Researcher: What is the target?

Modeller: GrpE from Gammaproteobacteria, the nucleotide exchange factor for the chaperone DnaK. The site is a largely helical surface, with nonpolar side chains flanked by charged ones.

Researcher: The target sequence is MADEQTMDTQNQDANQAADASGEDLVARVQVLEEQLAAANDQALRVAADLQNVRRRAEQDVEKAHKFALEKFAGDLLPVIDSLERGLELSSPDDESIRPMREGIELTLKMFQDTLKRYQLEAIDPHGEPFNAEHHQAMAMQESADVEPNSVLKVFQKGYQLNGRLLRPAMVVVSKAPAPAPVSPSIDEQA
The starting binder, a 66-residue minibinder with two helices, is SSRSREEFKRFLFDIAEKSHDILEDAAEELREEAKNGGDETVERLLDVADELLDLLDRFMRFLRRV

The two are predicted to dock like this:
Amino acid sequence: MADEQTMDTQNQDANQAADASGEDLVARVQVLEEQLAAANDQALRVAADLQNVRRRAEQDVEKAHKFALEKFAGDLLPVIDSLERGLELSSPDDESIRPMREGIELTLKMFQDTLKRYQLEAIDPHGEPFNAEHHQAMAMQESADVEPNSVLKVFQKGYQLNGRLLRPAMVVVSKAPAPAPVSPSIDEQA
Amino acid sequence: SSRSREEFKRFLFDIAEKSHDILEDAAEELREEAKNGGDETVERLLDVADELLDLLDRFMRFLRRV
């Protein structure tokens, strides 16, 4: 009959060892679960940081692209203005300079065509209605030949980049002619 | 009229030469940006600057012949 107590003690010890081993495994699982949760939290924080860094980088590239275009355009506008002034100062009727006039006209056209491929477009509104968003009136002049508030002359072309105004066109705007004086009535002598 | 022609040619040549200097300086700045890992935009602007410089060179050569 001593075998039962020995067997019970061995089974009780095996059950206690199994219970202690089970509790040890539960503790290990809890530690691993906590470590996994911490690693997941770190992974989420790193992913969020990466997304923020990427978004900032994309914004910075867009700003740099815009700045480079605007800086280059700013250096270029005086060049175009000088060439246009050269053409403006030539007489269209002077045969002796006609080849030079045609040469500068072609050069200016090729310049503007090149810049248009990069979304830098001239604002040259001769004959169009005045538009305060893109034009700046430098003077007003009476004209019966065109509608009032129309562009009679462009002193300096405007330019826009990607639809954003870099400078307005400097223009002369039409206004209605002054009314003719009213002649006095002759029946006042009555 | 030949005096007015030569004066106008000189005037246009001065404009073209000064314009070339301005664009050449701008192109050099773009080349430095390209060396520092410039993006596609800088490379495209450099191409534009080089094309415009070529146009000015051709115009100045034209002016010397007329």

Modeller: All the structures and binding changes here are computed, not measured.

Researcher: Is the binder variant L12→M/F59→L/L63→R predicted to bind more tightly or more loosely than the start?

Modeller: Far more loosely. At the start, binder L12 rests on target G86, F59 covers target G103, I104 and T107, and L63 touches target M100. The variant has no reliable pose. Losing the ring and putting a charge beside methionine could both hurt, but their effects cannot be separated.

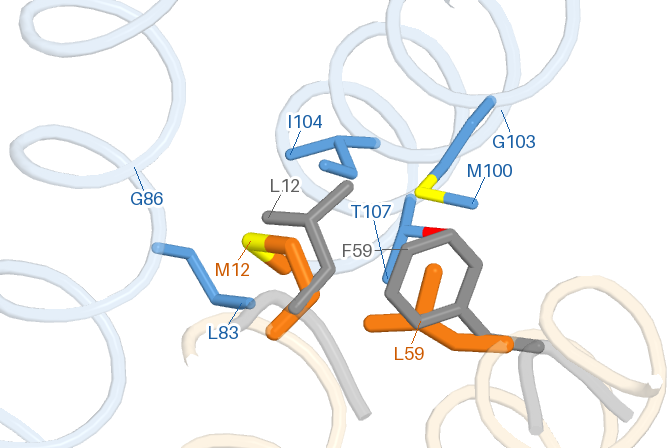
F59→L and L12→M near target G86, G103, I104 and T107, with old side chains gray, new ones orange and target residues blue. Dashes in these pictures mark polar contacts in a single prediction; a bond that most other predictions lack is treated as absent in the text.

Researcher: Is F11→Y/E29→L/L63→G a stronger binder in the model?

Modeller: No, it is predicted to be much weaker, and its placement is uncertain. It adds a hydroxyl to the ring touching target L89, removes the charge that pairs with target K71, and deletes the side chain against target M100.

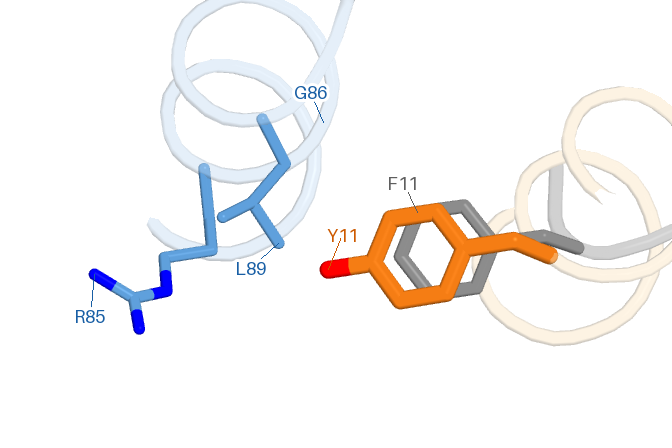
F11→Y beside target R85, G86 and L89.

Researcher: Does S4→K/R44→W/F59→N do anything to predicted binding?

Modeller: Yes, it weakens it greatly, leaving no dependable pose. Binder S4 only grazes target D94, while R44 lies against target Y118. A small polar asparagine may cover the patch under F59 poorly, though it is only one of three mutations.

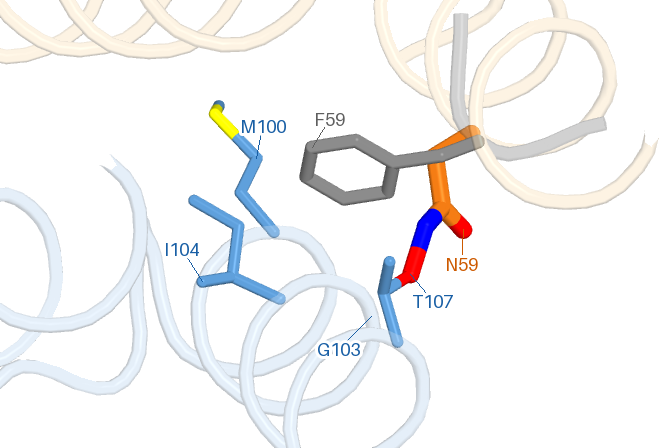
F59→N beside target M100, G103, I104 and T107.

Researcher: Does the model have F8→I/K9→D/L63→F binding more tightly or more loosely?

Modeller: Much more loosely, with no clear docking position. Binder F8 spans target S90, I97 and M100, and K9 and L63 also touch M100. Reshaping three neighbours of one methionine may disrupt the fit around it.

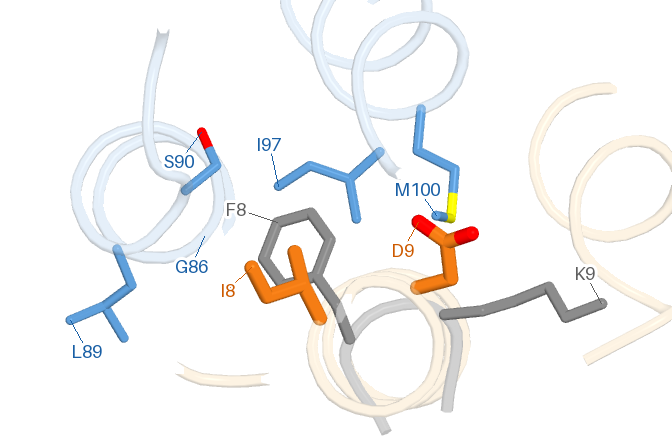
F8→I and K9→D, laid onto the earlier pose, near target S90, I97 and M100.

Researcher: Is I15→M expected to be a stronger binder?

Modeller: Yes, it is predicted to be stronger, and it becomes the running best. Isoleucine touches target S82, whereas the longer, flexible methionine also reaches L83. Binder F8 picks up target L89 too. The added nonpolar contact plausibly helps in this setting.

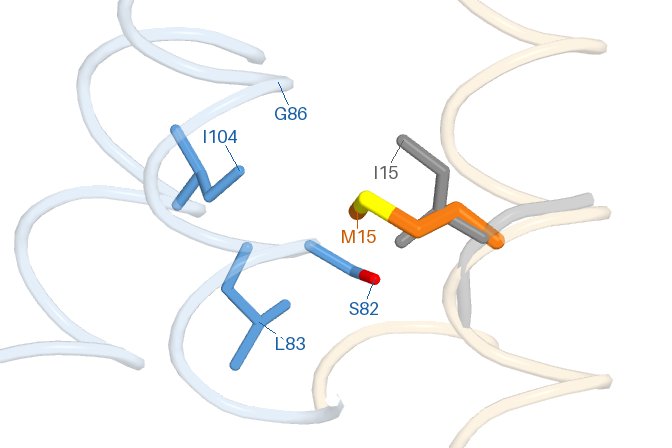
I15→M beside target S82, L83, G86 and I104.

Researcher: Does adding K9→R change the prediction at all?

Modeller: Not really, so K9 stays. Both residues lie against target M100, probably through the hydrocarbon stretch that each has beneath its charged tip.

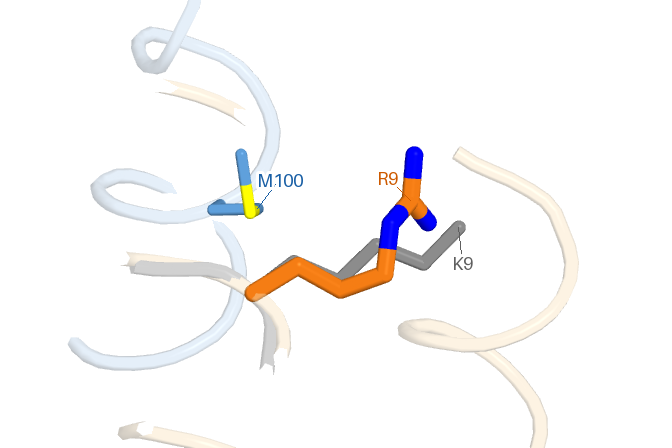
K9→R beside target M100.

Researcher: Is R5→A/F11→S/R44→F modelled as tighter or looser than the running best?

Modeller: Far looser, with no trustworthy pose. Binder R5 hydrogen-bonds to the backbone of target S96 and leans on I97 and M100, which alanine is too short to reproduce. Serine replaces the ring against target L89, and position 44 loses its charge. The share of each is unknown.

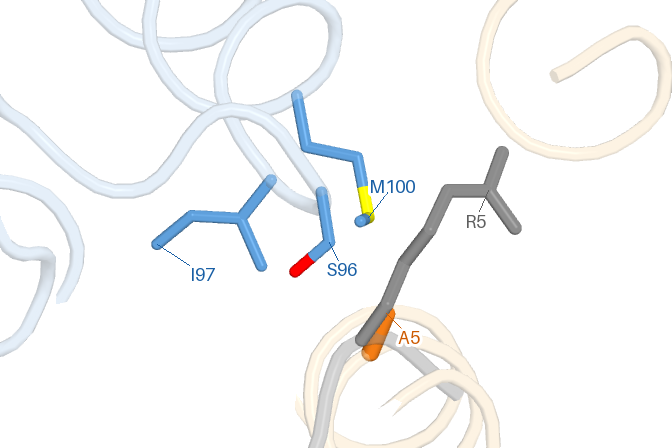
R5→A beside target S96, I97 and M100.

Researcher: Does R44→K/F59→M/F62→L come out as a stronger binder?

Modeller: No, far weaker by prediction, and the model cannot place it reliably. The mutations look conservative, but binder F59 and F62 both lie over target G103, with F62 also touching P99. Glycine has no side chain, so it leaves room that broad rings may fill better than aliphatic chains do.

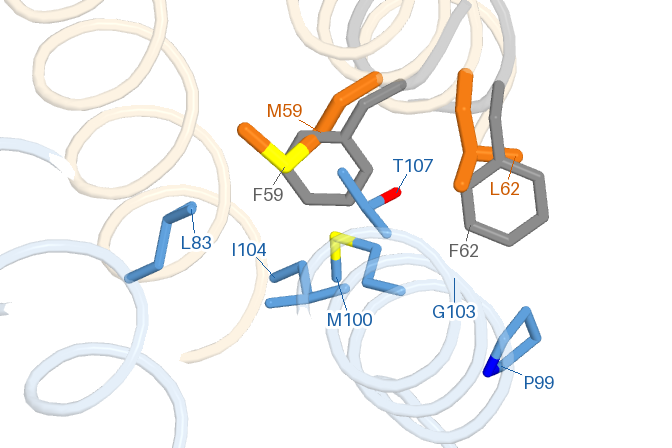
F59→M and F62→L near target P99, G103, I104 and T107.

Researcher: Does A49→F/E51→T/F62→T have any computed effect?

Modeller: Yes, predicted binding weakens sharply and the pose is uncertain. Binder A49 sits against target F72, where a ring might crowd. Threonine at 51 cannot keep the salt bridge to target R117, and at 62 it offers less surface to P99 and G103. Any of these could matter.

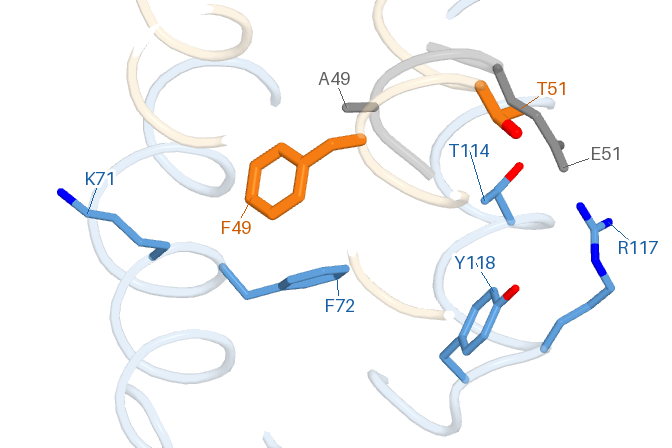
E51→T and A49→F near target F72, T114, R117 and Y118.

Researcher: Should F8→W bind more tightly or more loosely, going by the model?

Modeller: More loosely, so F8 stays. Tryptophan touches the same target residues, L89, S90, I97 and M100, so the contacts do not explain the loss. The larger ring may simply fit less well.

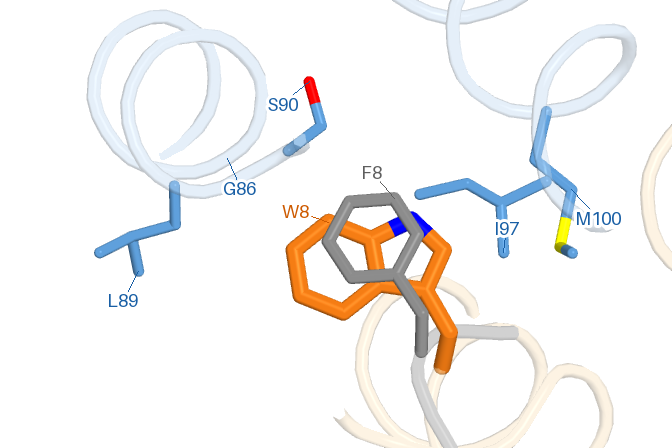
F8→W beside target L89, S90, I97 and M100.

Researcher: Is S4→R/R44→E/L45→S predicted to be a stronger binder?

Modeller: Yes, and all three are carried forward. Binder R4 forms a salt bridge with target D94, where serine had no steady contact. E44 gives up arginine's contact with target Y118, and S45 keeps target F72 but loses L69.

Nearby, binder L30 gains target A68 and V42 gains H65, while I22 loses target D75 and E29 loses its packing against K71. The new charge pair or this resettling could explain the gain, but no mutation is isolated.

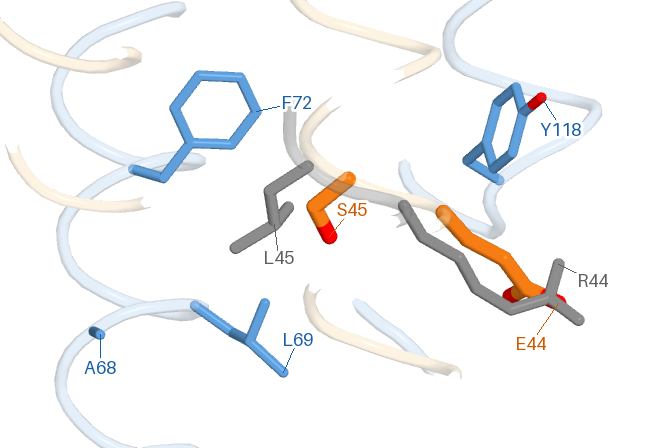
L45→S and R44→E near target A68, L69, F72 and Y118.

Researcher: Does L23→V/T41→D/L55→F do anything in the model?

Modeller: Yes, it strengthens predicted binding and becomes the running best. Binder L23 only brushes target L76 and F111, whereas the smaller valine settles against L76 and V79. D41 touches target L69, as threonine did. F55 keeps leucine's partners, target M110 and F111, with a broader aromatic face. Better nonpolar fit is plausible, but the credit belongs to the set.

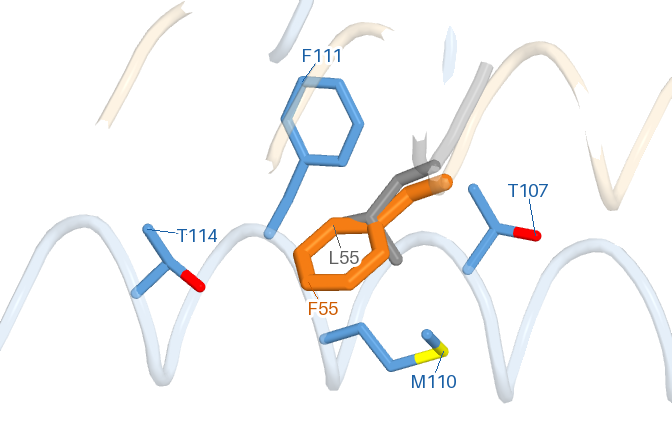
L55→F beside target T107, M110, F111 and T114.

Researcher: Is M15→I predicted to bind more tightly or more loosely than that?

Modeller: Neither; it does about as well, and M15 stays. Isoleucine keeps target S82 and loses L83, while binder L12 trades target I104 for G86. Methionine's earlier advantage therefore seems to depend on the rest of the binder.

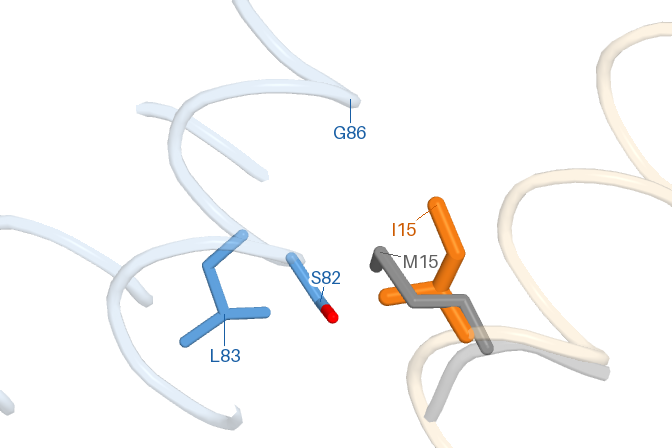
M15→I beside target S82, L83 and G86.

Researcher: Does L63→Q make a stronger binder in the prediction?

Modeller: No, it is computed to bind about as well, so L63 stays. Glutamine still lies against target M100 and adds a hydrogen bond to its backbone. Binder V66 gains target P99, while V23 loses V79. The new bond may only offset the cost of a polar group there.

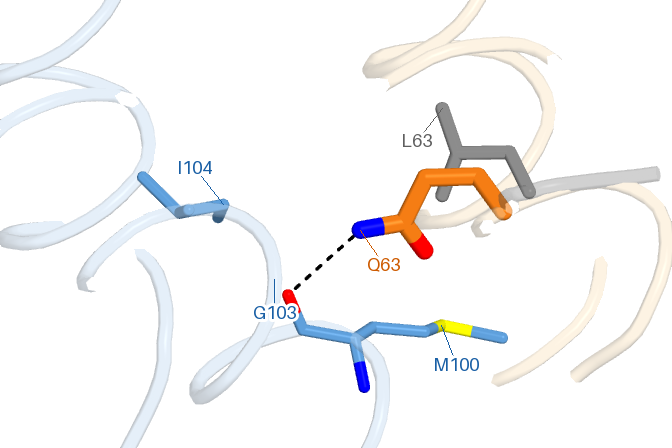
L63→Q beside target M100, G103 and I104.

Researcher: Does L56→M affect predicted binding at all?

Modeller: Not really, and it is not kept. Both side chains meet target F111, though binder V23 loses target V79 in this variant. Either nonpolar residue appears adequate.

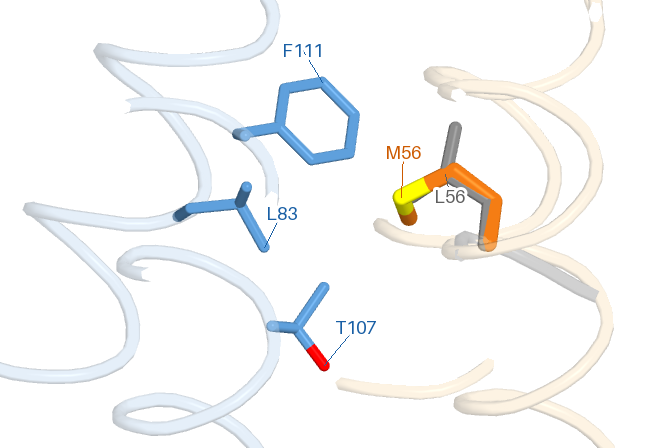
L56→M beside target L83, T107 and F111.

Researcher: Which design is best overall?

Modeller: The one carrying S4→R/I15→M/L23→V/T41→D/R44→E/L45→S/L55→F. It is predicted to bind far better than the start, with a confidently modelled interface.

Its sequence is SSRRREEFKRFLFDMAEKSHDIVEDAAEELREEAKNGGDEDVEESLDVADELLDFLDRFMRFLRRV

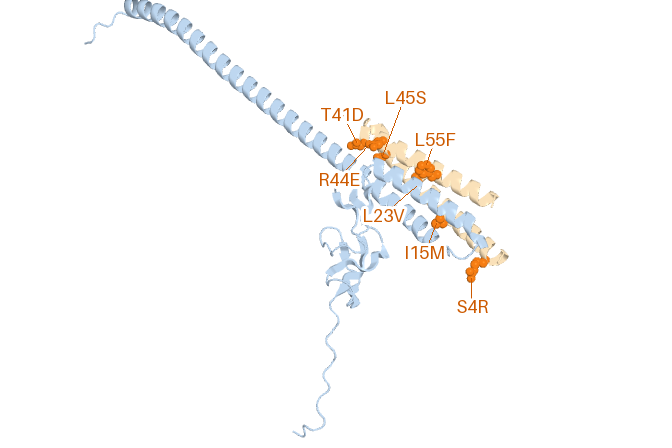
The whole final complex, with the target pale blue, the binder pale orange and side chains that differ from the start as orange spheres.

Researcher: What does this target want from a binder?

Modeller: The predictions favor broad nonpolar coverage from both helices. On the first, binder F8 fits among target L89, S90, I97 and M100, F11 meets L89, L12 meets M100 and I104, and V23 meets L76 and V79. On the second, binder F59 and F62 cover the surface around target G103, while L52, F55 and L56 gather around F111. Small residues at binder 45 and 49 sit against target F72.

Polar contacts complete the final model: binder R5 with the backbone of target S96, E29 with K71, S45 with Y118, and E51 with T114 and R117. Binder R4 belongs to a favorable set, but its bridge to target D94 does not persist in that model.

There is latitude for lysine or arginine at binder 9, leucine or methionine at 56, leucine or glutamine at 63 and, in the final background, methionine or isoleucine at 15. The predictions argue against tryptophan at 8. They also favor keeping the rings at 8, 11, 59 and 62: every variant that replaces one fares worse, although only F8→W shows this through a single mutation.